Tuning a nanobody against the KH-like domain of Der

The starting design was a 123-residue nanobody that sat across the KH-like domain of the GTPase Der from Acinetobacter baumannii. Its CDR1, CDR2 and framework covered the target's strands, while CDR3 lay along a helix.

Target sequence: LKVSPAKLTQILNDATDQHQPPTVQGRRIKMRYAHMGGQNPPTIVIHGNKVDKTPADYRRYLENVFRKVYKLEGTPVKIEFKTSE

Starting nanobody: QWQLVESGGGLVQAGGSLRLSCTASGFTYRIDLMGWYRQTAGNEREWVAFIFSDGGKFYADSVKGRFTISRDNAKNTVYLQMNSLKPEDTAVYYCAALVDYSGGGSGRVEMYWGQGTPVTVSS

Modelled complex:
Amino acid sequence: LKVSPAKLTQILNDATDQHQPPTVQGRRIKMRYAHMGGQNPPTIVIHGNKVDKTPADYRRYLENVFRKVYKLEGTPVKIEFKTSE
Amino acid sequence: QWQLVESGGGLVQAGGSLRLSCTASGFTYRIDLMGWYRQTAGNEREWVAFIFSDGGKFYADSVKGRFTISRDNAKNTVYLQMNSLKPEDTAVYYCAALVDYSGGGSGRVEMYWGQGTPVTVSS
Repeated sequence: LKVSPAKLTQILNDATDQHQPPTVQGRRIKMRYAHMGGQNPPTIVIHGNKVDKTPADYRRYLENVFRKVYKLEGTPVKIEFKTSE
Repeated sequence: QWQLVESGGGLVQAGGSLRLSCTASGFTYRIDLMGWYRQTAGNEREWVAFIFSDGGKFYADSVKGRFTISRDNAKNTVYLQMNSLKPEDTAVYYCAALVDYSGGGSGRVEMYWGQGTPVTVSS
């Protein structure tokens, strides 16, 4: 499965537009860029501000979005978050 | 027409340093992210480091502490200072730019790639 960073980021932007990430400690989680990581399981790496604070229910929302778009139903999809330095 | 022009690659001994640069020109839309990927023969491109227009930086674990990314927004130029180079860093390094097509509620972005600049680290 090959998916470009631009396409993954477009899917991420659409998902966050439909259902915004929650505010944590008065600050909004901002998800800025997505790309593929590892392959077993398929792993999507999401970079942004405060993304390490993402609640589990929002992580599951994103996992479901990516599963549906790429027809990975029944296959685990792992999301890794990386916060800017 | 747009261009991404890379420079700074070459042959260097292990432990040495190189500085890559990439200048973007001809883009009519804002470039939110610039950075570097690399590719070895038989493998997919892997991300190395990238930097957003506001200065936010990200590094792959394999290069943290050795590579430093920086950006000159006025010149649309990104730099990668590569120190303590290892033979494992041998690859073709590609400049990447993520262009944000403003009006932006649609989430439209496009990734653009340079031609690549080879880096060889000999032992």

Numbering runs sequentially along each chain, without an antibody scheme. The binder's W47, F50 and F58 gathered around target H47, its D32, F52 and D54 met target R32, and its L33, Y37, L98 and M111 surrounded target Y33. All structures and shifts in binding described here were computed, and none was checked by experiment.

The first step introduced V109F, and predicted affinity held steady. In CDR3, valine had rested on target A6 and T9, with a backbone hydrogen bond to Q10. The ring also reached target N13, while backbone bonding to Q10 passed to binder G107 and R108. The start remained the running best.

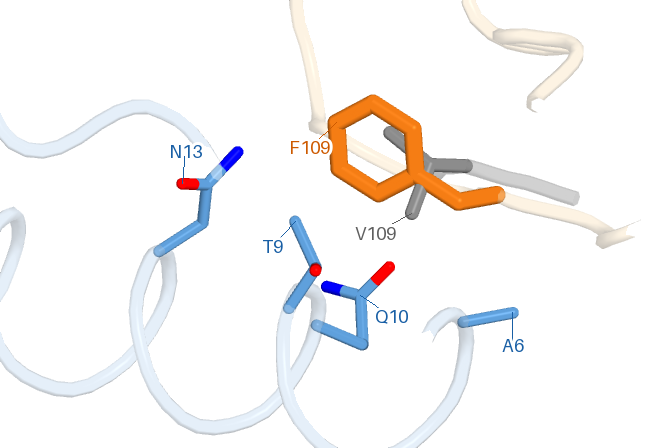
V109F beside target A6, T9, Q10 and N13, with the old side chain gray, the new one orange and target residues blue. Here and below, any dashes link polar atoms that lie close in one sampled model; a bond that most other predictions lack is treated as absent in the text.

The form carrying F58L and V109Q performed far worse than the running best in the prediction. In CDR2, F58 had spanned target H47, G48 and K82 through S84, while binder V109 lay on the helix. The variant could not be placed reliably. Losing the broad aromatic surface was a plausible cause, but the two changes were not separated.

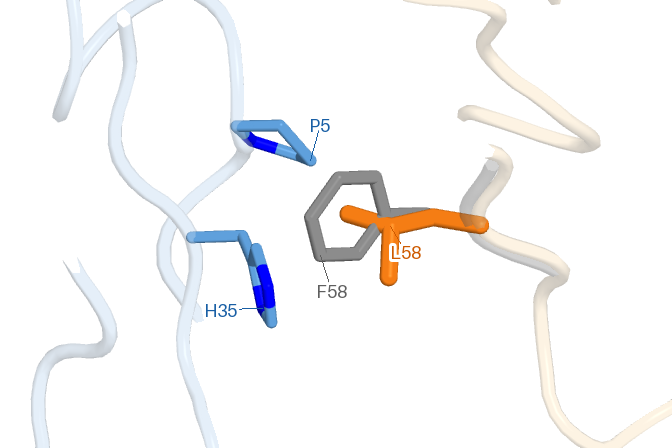
F58L with target P5 and H35, the old binder overlaid on the new pose.

The call for M111Q was that predicted binding went up sharply. Methionine at this CDR3 position had touched target P5 and Y33. Glutamine kept both contacts and added a hydrogen bond to Y33, and binder W113 settled against target P5. An amide of similar length probably suited a partner offering both a ring and a hydroxyl. This became the running best.

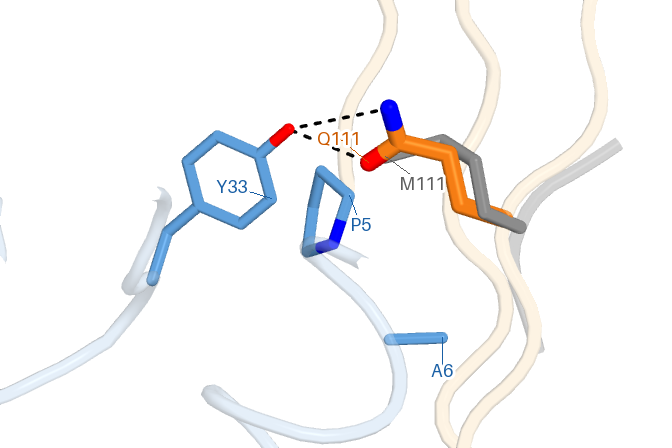
M111Q with target P5, A6 and Y33.

In silico, D54Q with Q111L lowered affinity greatly. The pair removed the CDR2 charge that had bridged to target R32 and the CDR3 amide that had bonded to target Y33. No dependable binding arrangement emerged, and either loss could have been responsible. Both changes were dropped.

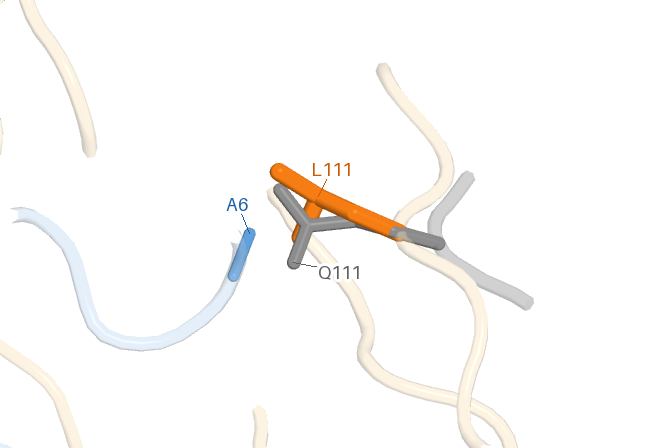
Q111L with target A6, the old binder overlaid on the new pose.

Relative to the running best, S102G with S106R, both in CDR3, was predicted to bind slightly better. Binder position 102 had no lasting target contact before or after. S106 had hydrogen-bonded to target D14 and D17, whereas arginine lay against D17 and formed a salt bridge. A positive charge seemed to suit that acidic patch, though glycine could also have helped the loop bend. Both changes were carried forward.

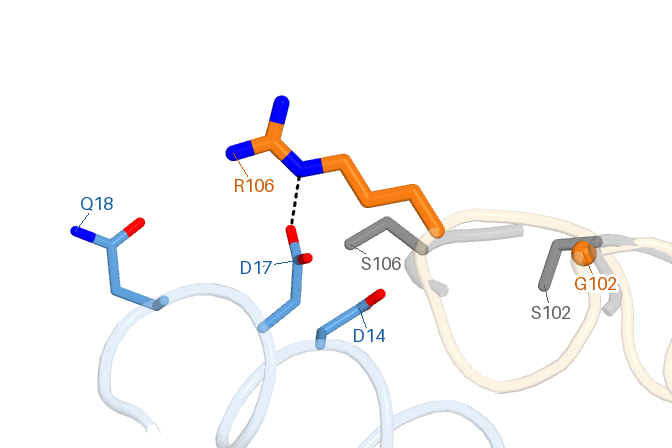
S106R and S102G with target D14, D17 and Q18.

With R106E introduced, modelled affinity fell. Glutamate gave up target D17 and paired with target K7 instead, and binder V109 lost its backbone bond to target Q10. The new salt bridge and some added contacts elsewhere apparently did not repay reversing the charge near an acidic patch. Arginine stayed.

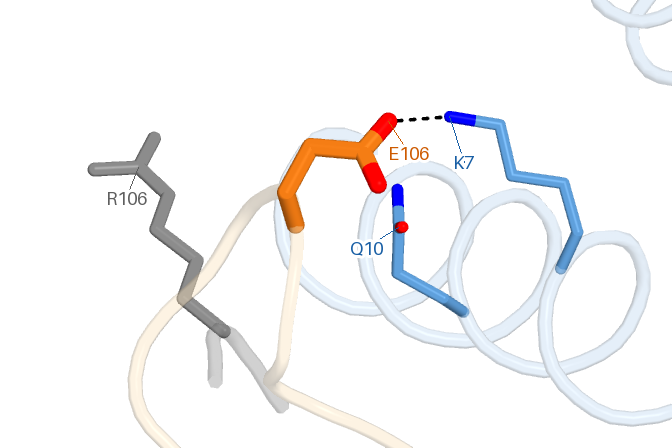
R106E with target K7 and Q10, the old binder overlaid on the new pose.

The form with L33F and R106H was predicted to perform far worse than the running best. In CDR1, L33 had leaned on target Y33, while binder R106 paired with target D17. The variant had no trustworthy placement. Phenylalanine may have crowded the tyrosine, and a mostly neutral histidine would replace arginine's charge poorly, but neither idea was tested alone.

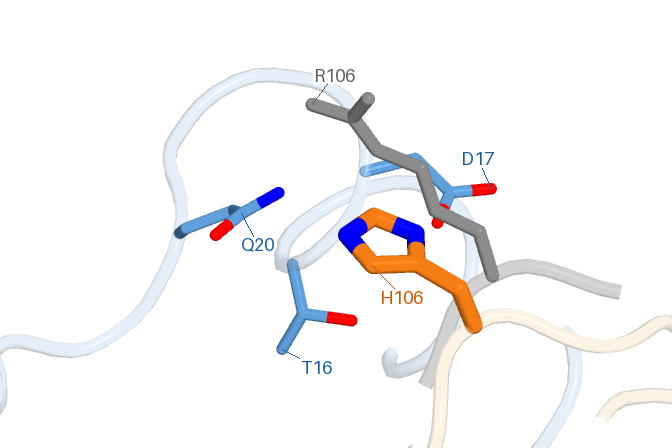
R106H with target T16, D17 and Q20, the old binder overlaid on the new pose.

For R106S with V109Q, the computed call was that binding went down. Serine held target D17 through hydrogen bonds in place of the salt bridge. Glutamine only grazed target A6, T9 and N13, where valine had sat against the helix and made a backbone bond to Q10. Lost charge pairing and looser nonpolar contact could both have contributed, and neither change was kept.

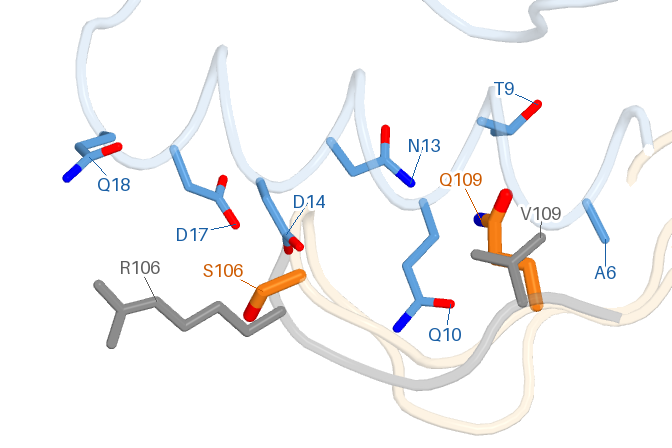
V109Q and R106S with target A6, T9, Q10, N13, D14, D17 and Q18.

In silico, F52K cut affinity severely. This CDR2 ring had lain against target R32, a favorable kind of pairing for an aromatic and a cation. Lysine touched target S84 but put its own positive charge near R32. The binder shifted, losing its Y37 hydrogen bond to target Y33 and its W47 contact with target H47. Losing the ring, compounded by repulsion, was the likely cause.

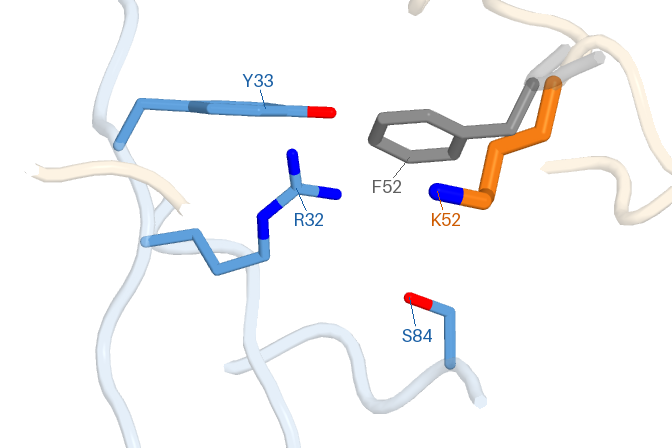
F52K with target R32, Y33 and S84, the old binder overlaid on the new pose.

The predicted consequence of G56D with V109F was slightly strengthened binding. In CDR2, glycine had only brushed target S84. Aspartate rested against it, formed a salt bridge with target R32 and hydrogen-bonded to target N49. Binder F109 extended its contact along the helix to N13, although binder D100 lost its bond to that residue. Since V109F alone had been neutral, aspartate was the likelier contributor, but that earlier step used a different background. Both changes joined the running best.

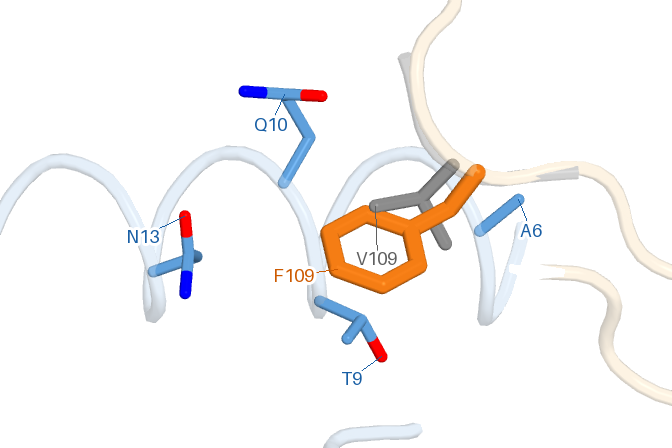
V109F with target A6, T9, Q10 and N13.

Relative to that design, R108W was expected to bind worse. This CDR3 arginine had made a backbone hydrogen bond to target Q10 and a side-chain bond to target N13. Tryptophan kept only the backbone bond, suggesting that the spot valued polar reach over bulk. Arginine was retained.

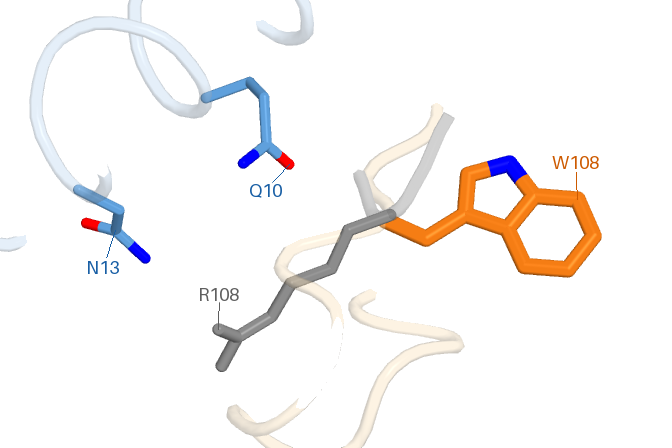
R108W with target Q10 and N13.

With Y29F and Q111D introduced, computed affinity stayed about level. Position 29 in CDR1 had no persistent target contact in either form. Binder Q111 had touched target P5 and bonded to Y33, while aspartate touched P5 and A6 and bonded to S4 and the A6 backbone. One set of polar contacts apparently substituted for another, although binder D61 lost its salt bridge to target K82. The running best was unchanged.

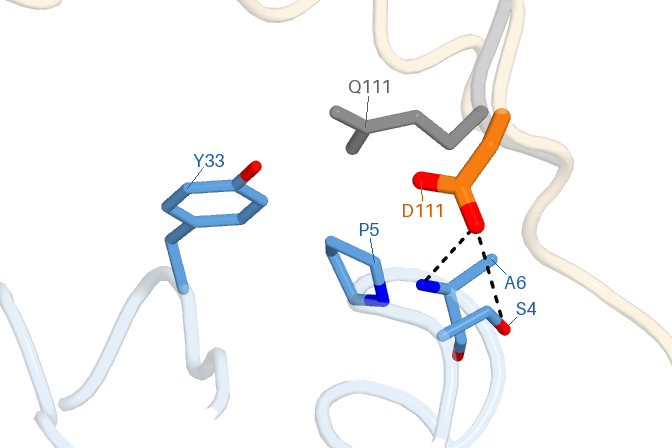
Q111D with target S4, P5, A6 and Y33.

The form with F52Q and K57N, both in CDR2, performed far worse in the model. Binder F52 had covered target R32, and K57 had joined target E85 backbone to backbone. The nanobody now sat differently, with glutamine meeting target H47 and K82 and asparagine finding no stable partner. This fitted a need for the ring at 52, though K57N may have shared the blame.

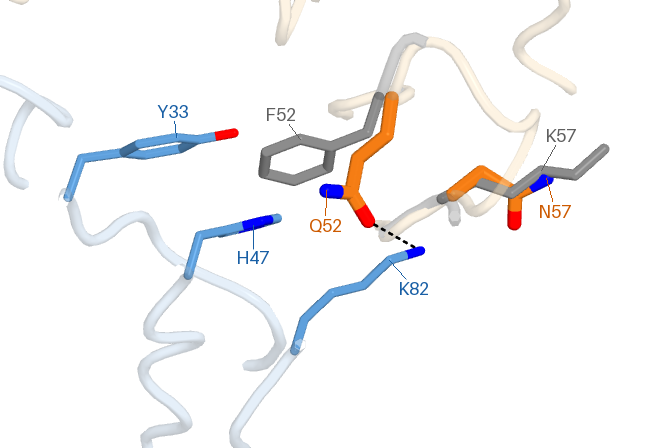
F52Q and K57N with target Y33, H47 and K82, the old binder overlaid on the new pose.

The call for F50Y was that predicted binding dropped steeply. This CDR2 phenylalanine had nestled among target Y33, H35 and H47, and the tyrosine form had no convincing placement. The added hydroxyl may have lacked room or a bonding partner, but there were no reliable new contacts to confirm that.

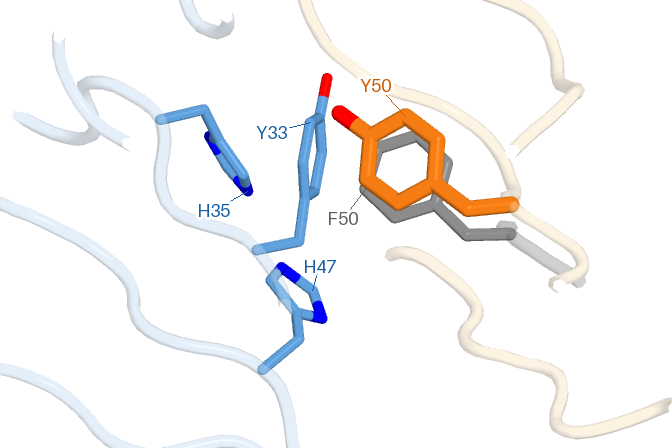
F50Y with target Y33, H35 and H47.

The best design overall came from the tenth step and carried G56D, S102G, S106R, V109F and M111Q. It was predicted to bind far better than the start, with a confidently modelled interface.

Final nanobody: QWQLVESGGGLVQAGGSLRLSCTASGFTYRIDLMGWYRQTAGNEREWVAFIFSDGDKFYADSVKGRFTISRDNAKNTVYLQMNSLKPEDTAVYYCAALVDYGGGGRGRFEQYWGQGTPVTVSS

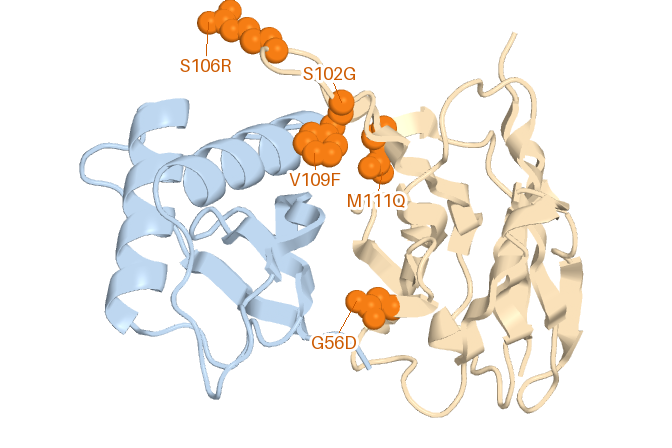
The whole final complex, with the target pale blue, the binder pale orange and side chains that differ from the start as orange spheres.

For this target, the predictions favored an aromatic core of binder W47, F50 and F58 around target H47, with binder L33, Y37 and L98 enclosing target Y33. Target R32 was best served by a ring at binder position 52 and acids at 54 and 56, while binder D61 and K64 paired with target K82 and E85. Near the start of the helix they favored a hydrogen-bonding side chain at binder 111, where glutamine gave the clearest gain. Farther along, they favored valine or phenylalanine at 109 and arginine at 108. Arginine also beat glutamate at 106, though it was not among the final design's steady contacts.

The changes they argued against individually were a hydroxyl on binder F50, lysine at 52, an acid at 106 and tryptophan at 108. Shrinking binder F58, enlarging L33, neutralizing D54, or placing glutamine at 109 or leucine at 111 also looked risky, but those were seen only in combinations.